# A nanobody against a bacterial plasmid stabilization protein

The starting design is a nanobody that lays its CDR3 alongside a strand of the target, a bacterial plasmid stabilization protein. Its CDR1, CDR2 and part of its framework rest against a neighboring helix.

Target sequence: MTYRVQITRAAAKTIQALDKPIRRRVLTAIEGLATNPRPHGCVKLTGHDAWRIRVGDYRIVYEIHDAVLLIIVIDAGHRREIYRD

Starting nanobody: QLQLVESGGGLVQAGGSMRLSCAASGSSSSYFSGWHRQAPGKQRELVAAIDSGGTDYDDSVKGRFTISRDNTKNTVYLQMNSLKVEDTAVYYCARWGEGVLIELYWGQGTQVTVSS

Co-folded model of the target and the binder:
């Protein structure tokens, strides 16, 4: 069963700015969601109807819409947190 | 919408060669392109990728497979040399198209069978 996979323009811009080795790994992981939307290591984010996978030092946040077989990647970002209160 | 037409698969003896083609019609982008494969009972895996900065390969095919593109024909190729029985799979080209969102498109799948 194959899901359609889309990336928001904001997330795509962030991914395009990555260094090429990590960009290829990130895109490979996103493409893999089409046939495996909940891979090993995925985490459902509390309070958001969204999921996260990690690729190196980056996290990829995406929505799974099972009823219409659709995945939307909504964010890509570095795992590093710079602050906390 | 992006439509993809794959060609070039079939049956080949081990040690042989084969070239797959993936022609795109419609509005395509030079965003990431690649070939994936899926053997029976396994998950689809990336085999080779190409973008404006170069190519990348899975370790199992490095040195034997070459991805290339012809932008005038909007076509991506996979040249497969020194084929092994473990290369037997359905091969899918993957290309990204522009729209309201950036969307992944897959070819219909091309069977490659390598006999010993």
């Amino acid at each position: 069963m194959t899901y359609r996979v889309q990336i928001t323009r904001a997330a795509a811009k962030t991914i395009q700015a990555l260094d090429k080795p990590i960009r290829r790994r990130v895109l490979t992981a996103i493409e893999g969601l089409a046939t495996n939307p909940r891979p090993h290591g995925c985490v459902k984010l509390t309070g958001h109807d969204a999921w996260r996978i990690r690729v190196g030092d980056y996290r990829i946040v995406y929505e799974i819409h099972d009823a219409v077989l659709l995945i939307i990647v909504i964010d890509a970002g570095h795992r590093r947190e710079i602050y906390r209160d | 919408q992006l439509q993809l037409v794959e060609s070039g698969g079939g049956l080949v003896q081990a040690g042989g060669s084969m070239r797959l083609s993936c022609a795109a019609s419609g509005s395509s982008s030079s965003y990431f392109s690649g070939w994936h494969r899926q053997a029976p009972g396994k998950q689809r895996e990336l085999v080779a990728a190409i973008d404006s900065g170069g190519t990348d390969y899975d370790d199992s095919v490095k040195g034997r497979f070459t991805i290339s593109r012809d932008n005038t024909k909007n076509t991506v190729y996979l040249q497969m040399n020194s084929l092994k029985v473990e290369d037997t799979a359905v091969y899918y080209c993957a290309r990204w198209g522009e729209g309201v969102l950036i969307e992944l498109y897959w070819g219909q799948g091309t069977q490659v069978t390598v006999s010993s």

Every structure and outcome here comes from computation, and nothing has been measured in a lab. Residues are numbered sequentially along each chain, without an antibody numbering scheme.

In CDR3, the binder's Ile102 and Leu104 form backbone hydrogen bonds with the target's Ile7 and Val5, like an added strand in a sheet. On the helix, target Glu31 meets the binder's His36, Trp96, Leu104 and Trp106, while target Leu27 lies against the binder's Tyr31 and Phe32. Further along, Asp51 and Asp56 of CDR2 form salt bridges with the target's Arg23 and Arg24.

Each round applies substitutions, chosen by a script, to the running best.

## CDR1 and the CDR3 strand

Round 1 changes the binder's phenylalanine 32 to arginine and isoleucine 102 to leucine, and the pair is predicted to boost binding. Phe32 only rests on target Leu27. Arg32 keeps that contact and adds a hydrogen bond to Thr28 and a salt bridge with Glu31, as suits a long nonpolar stem with a charged tip.

Leu102 preserves the backbone bond and now fits against target Ile7 and Ala12. Some contacts go, including the salt bridge from binder Asp51 to target Arg23. This round cannot divide the credit, and both substitutions enter the running best.

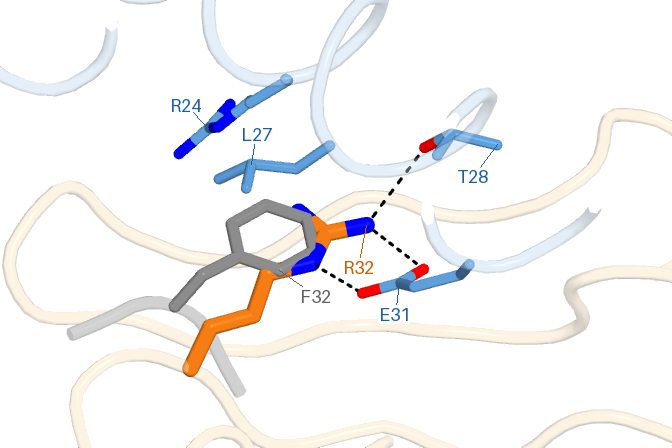
Phenylalanine 32 to arginine, with the old side chain gray, the new one orange, and target Arg24, Leu27, Thr28 and Glu31 blue. These views use one predicted model apiece and draw its polar contacts as dashes; only those that persist from model to model count as bonds in the text.

In round 2, leucine 101 to isoleucine leaves predicted binding about the same. Both isomers lie against target Gln6 and Thr8, and isoleucine's extra contact with Ile7 brings no evident benefit. The running best keeps Leu101.

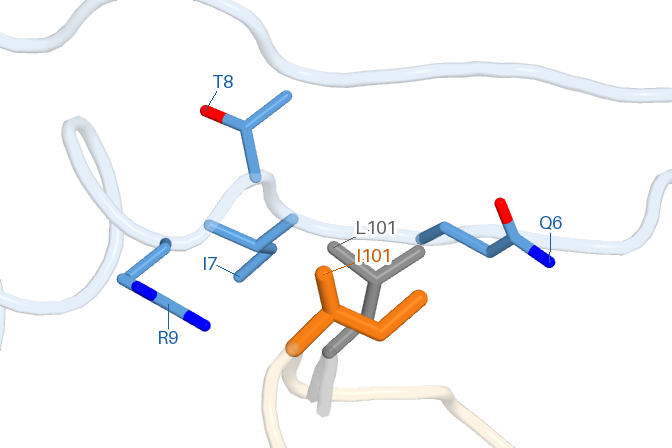
Leucine 101 to isoleucine beside target Gln6, Ile7, Thr8 and Arg9.

Round 3 combines valine 100 to isoleucine with leucine 104 to asparagine, which is predicted to diminish binding sharply. Either residue at 100 merely grazes target Arg9. Asn104 still makes the backbone bond, but its polar amide gives up leucine's packing against target Val5 and Glu31. That is the likelier cause, although the pair alone cannot prove it. Neither substitution is kept.

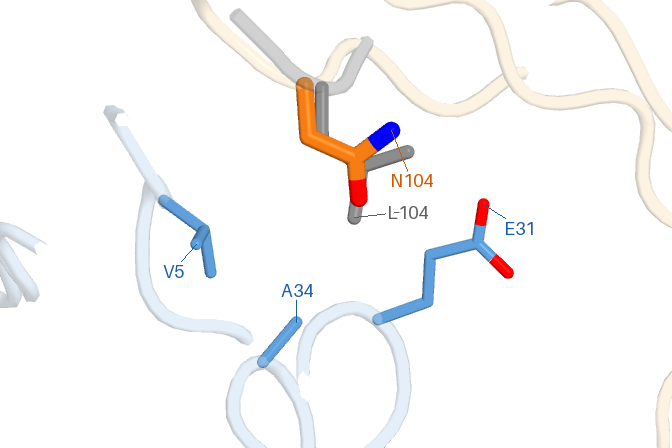
Leucine 104 to asparagine near target Val5, Glu31 and Ala34.

## CDR3 between the target's strand and helix

Round 4 takes tryptophan 96 to methionine and leucine 101 to glutamate, and predicted binding is greatly diminished. The binder's Trp96 spans Ile7 on the target's strand and Leu27, Ile30 and Glu31 on its helix, and also hydrogen-bonds to Glu31. Methionine reaches only Ile7 and Leu27. Glu101 meanwhile loses contact with target Gln6, so both may contribute, and both are dropped.

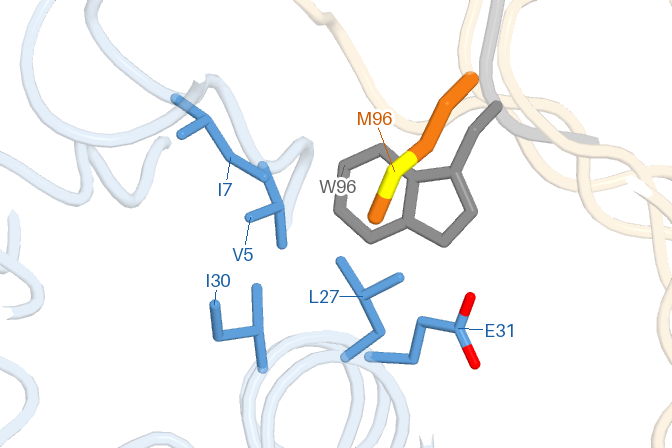
Tryptophan 96 to methionine among target Val5, Ile7, Leu27, Ile30 and Glu31.

On its own in round 5, tryptophan 96 to leucine is predicted to diminish binding severely. Leucine holds on to target Ile7 but loses the helix, including the bond to Glu31. Being hydrophobic is apparently not enough here: the indole offers both a broad surface and an NH donor. Trp96 stays.

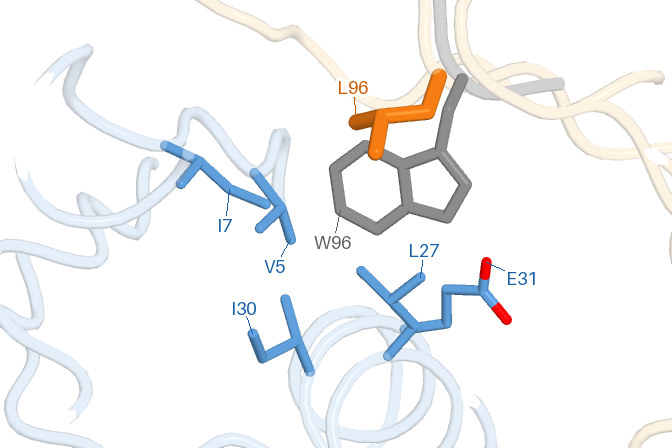
Tryptophan 96 to leucine among target Val5, Ile7, Leu27, Ile30 and Glu31.

Round 6 pairs tryptophan 96 to histidine with leucine 101 to methionine and is predicted to diminish binding. Histidine keeps the hydrogen bond and contact with target Glu31, but its smaller ring misses Ile7, Leu27 and Ile30. Met101 comes away from target Gln6 and Thr8, and binder Leu102 loses its backbone bond to Ile7. The polar part of tryptophan's role seems insufficient too, though the second substitution clouds the comparison. The running best is unchanged.

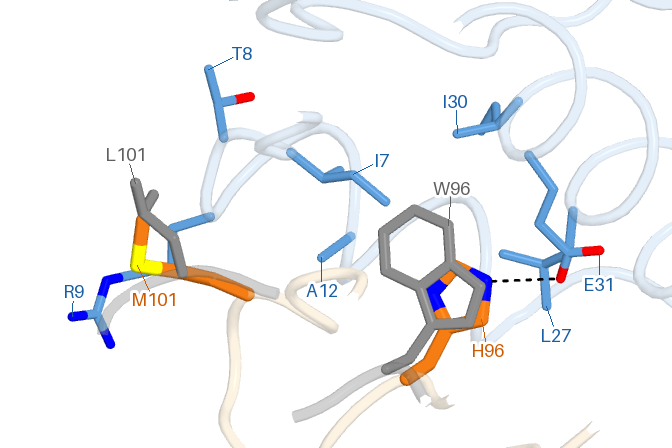
Tryptophan 96 to histidine and leucine 101 to methionine, with target Ile7, Thr8, Leu27, Ile30 and Glu31.

Round 7 makes leucine 104 to asparagine alone, and it is predicted to diminish binding greatly. The backbone bond to target Val5 again survives while the packing on Val5 and Glu31 disappears. This substitution is therefore enough to produce a loss like that of round 3, which suggests that the strand pairing needs side-chain support. Leu104 remains.

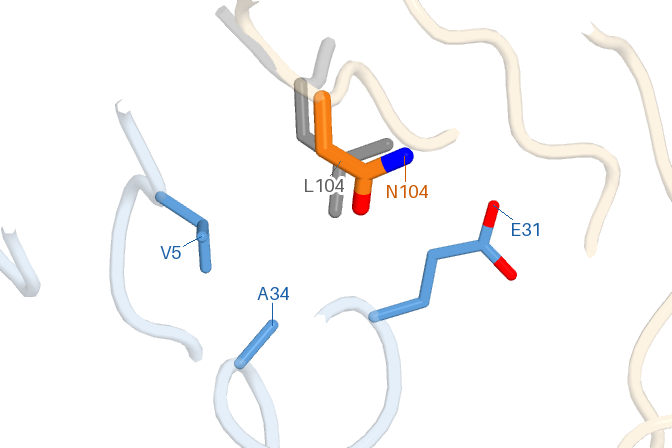
Leucine 104 to asparagine beside target Val5, Glu31 and Ala34.

## CDR2 and the charged contacts

In round 8, glycine 54 to aspartate is predicted to boost binding. Glycine, with no side chain, hardly reaches target Arg24. Aspartate forms a salt bridge with it and lies against Lys20. The target presents Lys20, Arg23 and Arg24 close together, so complementary charge is a reasonable explanation. A backbone hydrogen bond also appears from binder Val100 to target Arg9. Asp54 joins Arg32 and Leu102 in the running best.

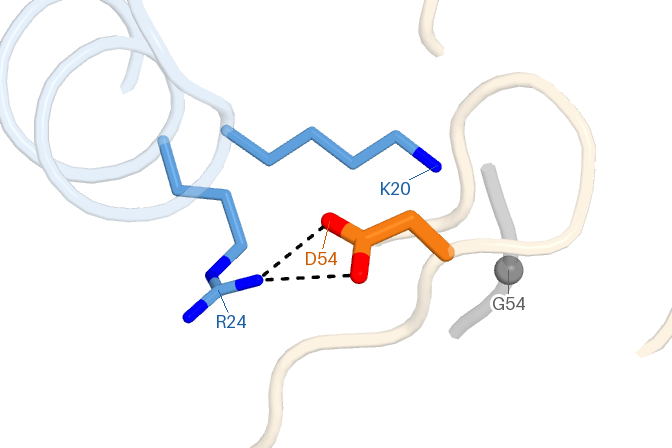
Glycine 54 to aspartate next to target Lys20 and Arg24.

Round 9 changes arginine 32 to lysine and glutamate 103 to lysine, a combination predicted to diminish binding steeply. Lys32 retains the salt bridge with target Glu31 but lacks the hydrogen bond to Thr28. At 103, reversing the charge removes a salt bridge with target Arg4 and a hydrogen bond to Gln6. The reversal is the more drastic chemistry, but its share is not isolated. Both are discarded.

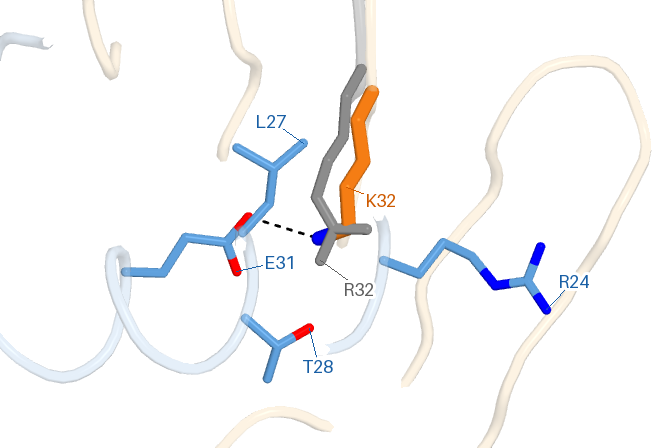
Arginine 32 to lysine against target Arg24, Leu27, Thr28 and Glu31.

## CDR3 side chains and the neighboring loops

Threonine 55 to aspartate and leucine 102 to threonine, together in round 10, are predicted to diminish binding. Position 55 only skims target Arg24 before and after, so the added acid finds no firm partner, and Arg24 trades its salt bridge with binder Asp54 for one with Asp51. Thr102 keeps the backbone bond, but this shorter, more polar side chain no longer nestles against target Ile7 and Ala12. Neither is carried forward.

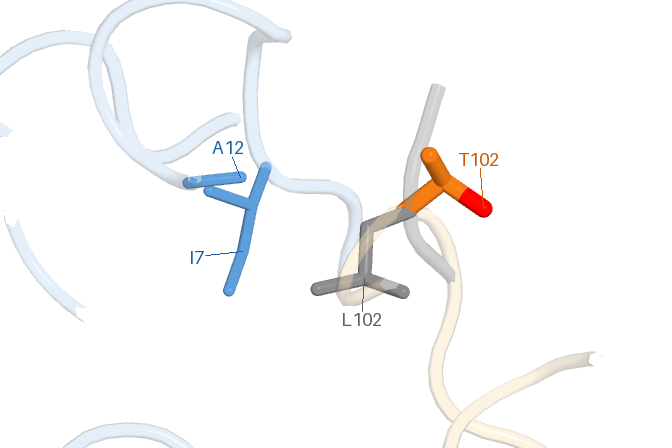
Leucine 102 to threonine near target Ile7 and Ala12.

Round 11 brings tryptophan 96 to histidine with leucine 101 to isoleucine, and predicted binding is strongly diminished. His96 again holds target Glu31 while losing the hydrophobic contacts, and Ile101 slips off Gln6. Since isoleucine made little difference in round 2, on an earlier design, histidine is the more probable cause. The running best stands.

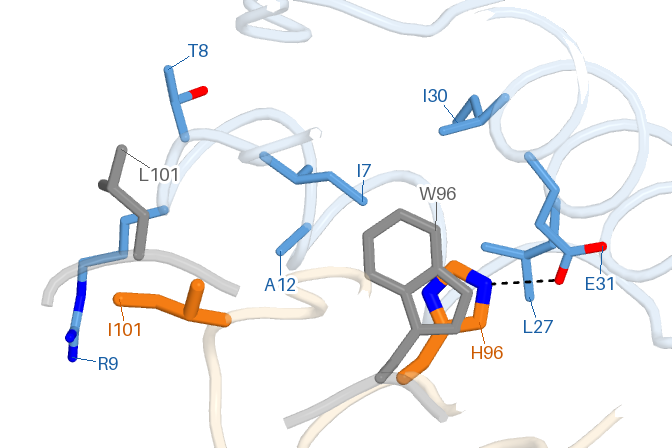
Tryptophan 96 to histidine and leucine 101 to isoleucine, with target Ile7, Ala12, Leu27, Ile30 and Glu31.

In round 12, tryptophan 96 to methionine plus valine 100 to histidine is predicted to diminish binding heavily. Methionine now touches target Ile7, Leu27 and Glu31, but misses Ile30 and cannot donate tryptophan's hydrogen bond. His100 loses the backbone bond to target Arg9. The effects are not separated, though the result fits the other replacements of Trp96. Both are set aside.

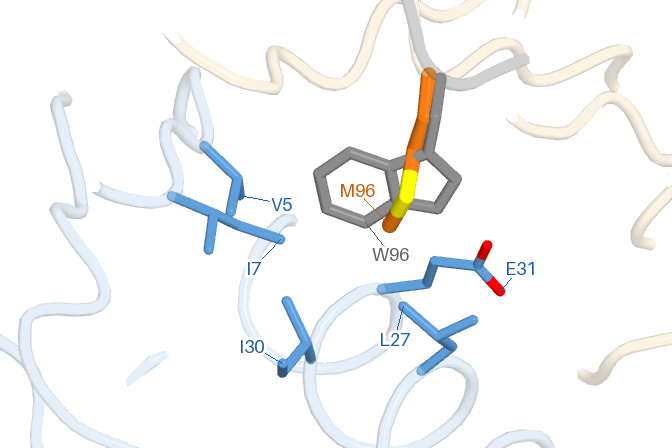
Tryptophan 96 to methionine facing target Val5, Ile7, Leu27, Ile30 and Glu31.

Round 13 takes arginine 32 to serine and leucine 102 to serine, which is predicted to diminish binding. Ser32 hydrogen-bonds to target Arg24 in place of arginine's contacts with Leu27, Thr28 and Glu31. Ser102 retains only its backbone bond to Ile7. Serine seems too short to cover either site, and the running best keeps both longer residues.

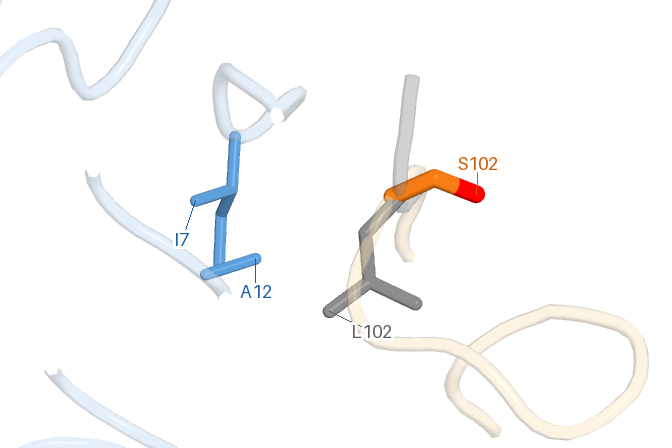
Leucine 102 to serine near target Ile7 and Ala12.

Leucine 102 to valine, the sole substitution in round 14, is predicted to diminish binding. Valine is nonpolar, suits a strand and keeps the backbone bond, yet it loses the packing on target Ile7 and Ala12. Threonine, serine and the original isoleucine also lack that packing. The inference is that shape matters: leucine branches one carbon further from the backbone than valine or isoleucine, putting its bulk within reach of the target. Leu102 stays.

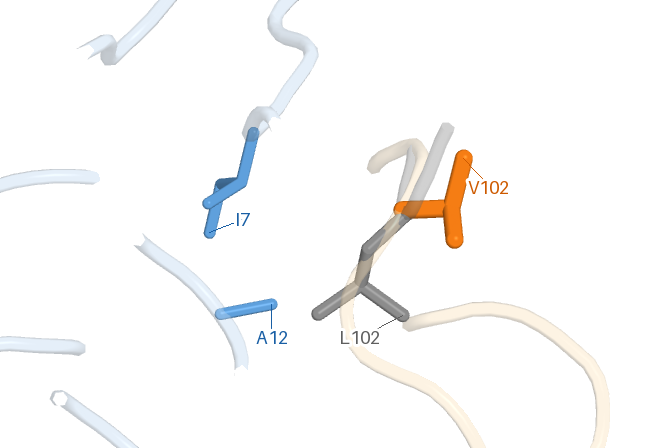
Leucine 102 to valine beside target Ile7 and Ala12.

Round 15 changes tryptophan 96 to arginine and is predicted to diminish binding drastically. The variant cannot be placed reliably on the target, so there are no new contacts to interpret. Although arginine could in principle pair with target Glu31, its charge would plausibly sit badly among Ile7, Leu27 and Ile30. Trp96 is retained.

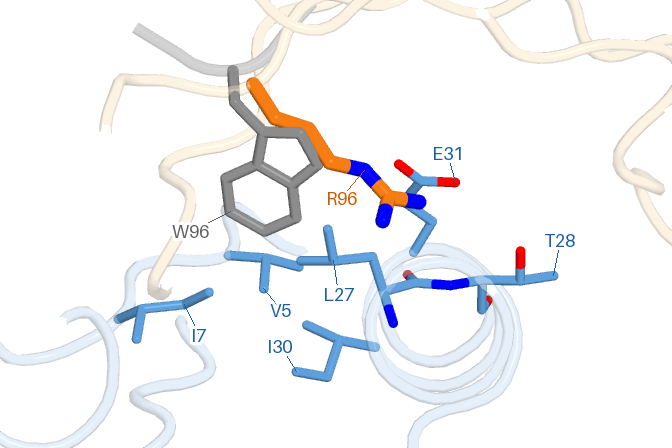
Tryptophan 96 to arginine, overlaid on the earlier design's pose, with target Ile7, Leu27, Ile30 and Glu31.

With leucine 104 to tyrosine in round 16, predicted binding is essentially unchanged. Tyrosine keeps the backbone bond to target Val5 and the packing on Glu31, though it no longer packs against Val5 and binder His36 loses its hold on Glu31. Set beside asparagine, this suggests that the position needs a sizeable nonpolar surface against Glu31, with some freedom of shape. The running best keeps leucine.

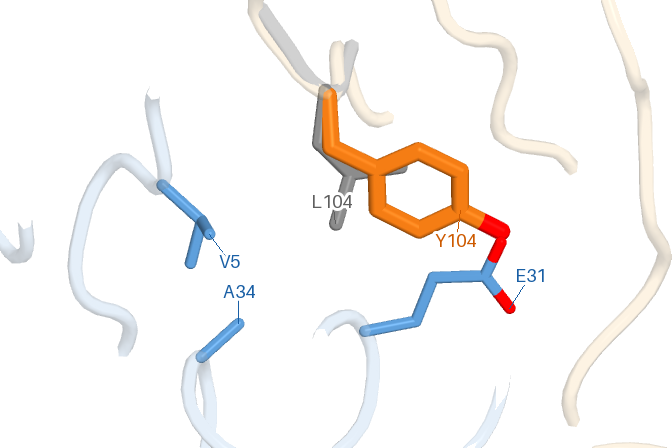
Leucine 104 to tyrosine near target Val5, Glu31 and Ala34.

## CDR1 on the helix

Round 17 combines arginine 32 to valine with leucine 101 to isoleucine, and the pair is predicted to diminish binding. Val32 rests on target Arg24 and Leu27 but has no polar group for Thr28 or Glu31. Ile101 makes the same contacts as in round 2, where it was neutral, which points toward position 32. Neither is adopted.

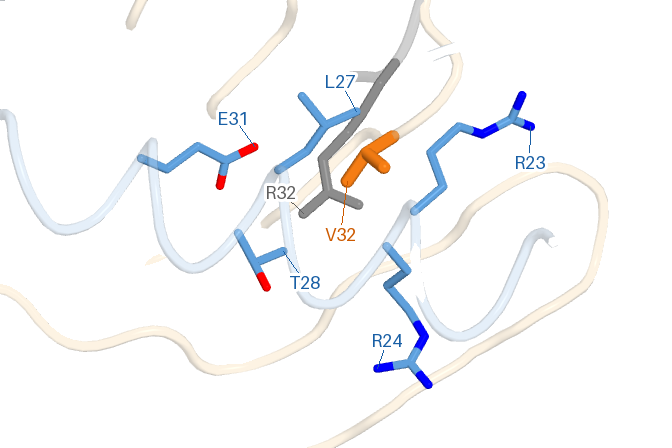
Arginine 32 to valine against target Arg23, Arg24, Leu27, Thr28 and Glu31.

In round 18, arginine 32 to tryptophan is predicted to diminish binding sharply. The indole covers target Arg24 and Leu27 and even hydrogen-bonds to Glu31, but the salt bridge and the bond to Thr28 are gone. Binder Asp54 also loses its salt bridge with Arg24, so the bulky ring may disturb the neighboring CDR2 contact as well. Arg32 stays.

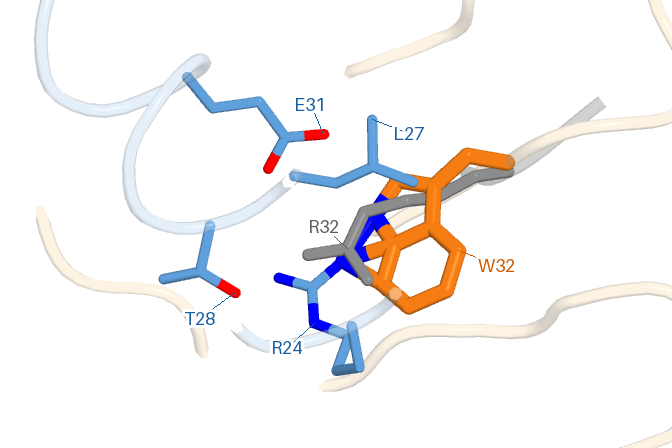
Arginine 32 to tryptophan against target Arg24, Leu27, Thr28 and Glu31.

Round 19 returns arginine 32 to phenylalanine, the starting residue, and this is predicted to diminish binding. The ring lies against target Gln16, Arg23 and Leu27, with no bonds to Thr28 or Glu31. Framework residues Arg44 and Leu46 also lose contact with the target's helix. This reversal isolates one half of round 1: arginine contributes even with Leu102 and Asp54 present, probably through its polar contacts, and it is kept.

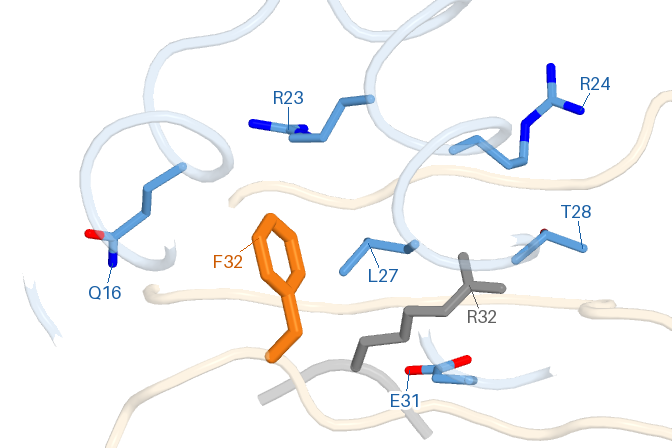
Arginine 32 to phenylalanine with target Gln16, Arg23, Leu27, Thr28 and Glu31.

## The whole interface

The overall best is the design from round 8, carrying phenylalanine 32 to arginine, glycine 54 to aspartate and isoleucine 102 to leucine. Together they are predicted to boost binding greatly over the start, and the interface is modelled with confidence.

Final nanobody: QLQLVESGGGLVQAGGSMRLSCAASGSSSSYRSGWHRQAPGKQRELVAAIDSGDTDYDDSVKGRFTISRDNTKNTVYLQMNSLKVEDTAVYYCARWGEGVLLELYWGQGTQVTVSS

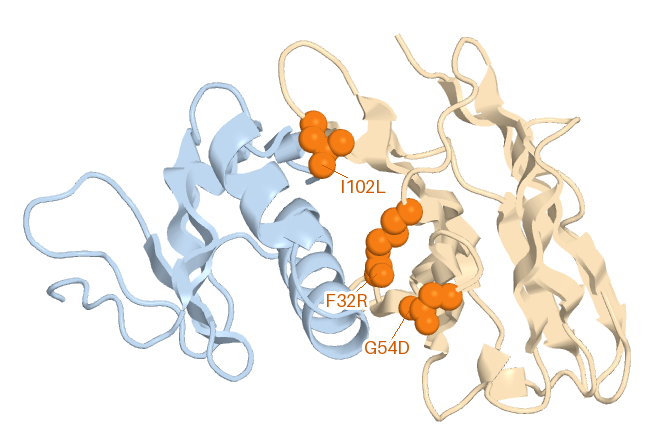
The final complex, with the target pale blue, the binder pale orange and the side chains that differ from the start as orange spheres.

The predictions favor a binder that grips the target's strand and helix at once. Tryptophan at binder position 96 links the two, covering target Ile7, Leu27 and Ile30 while bonding to Glu31, and every variant without it fares worse. Along CDR3, they favor backbone pairing supported by side-chain packing, with leucine at 102 and a large residue such as leucine or tyrosine at 104. Position 101 accepts leucine or isoleucine.

Around that core, the predictions favor charges that reach a partner: arginine at 32 for target Thr28 and Glu31, and aspartate at 54 for target Arg24. Glutamate at 103, opposite target Arg4, also looks worth keeping, though it is never tested alone. They disfavor smaller or charged residues at 96, short side chains at 102, asparagine at 104, and trading the arginine at 32 for a nonpolar or aromatic side chain.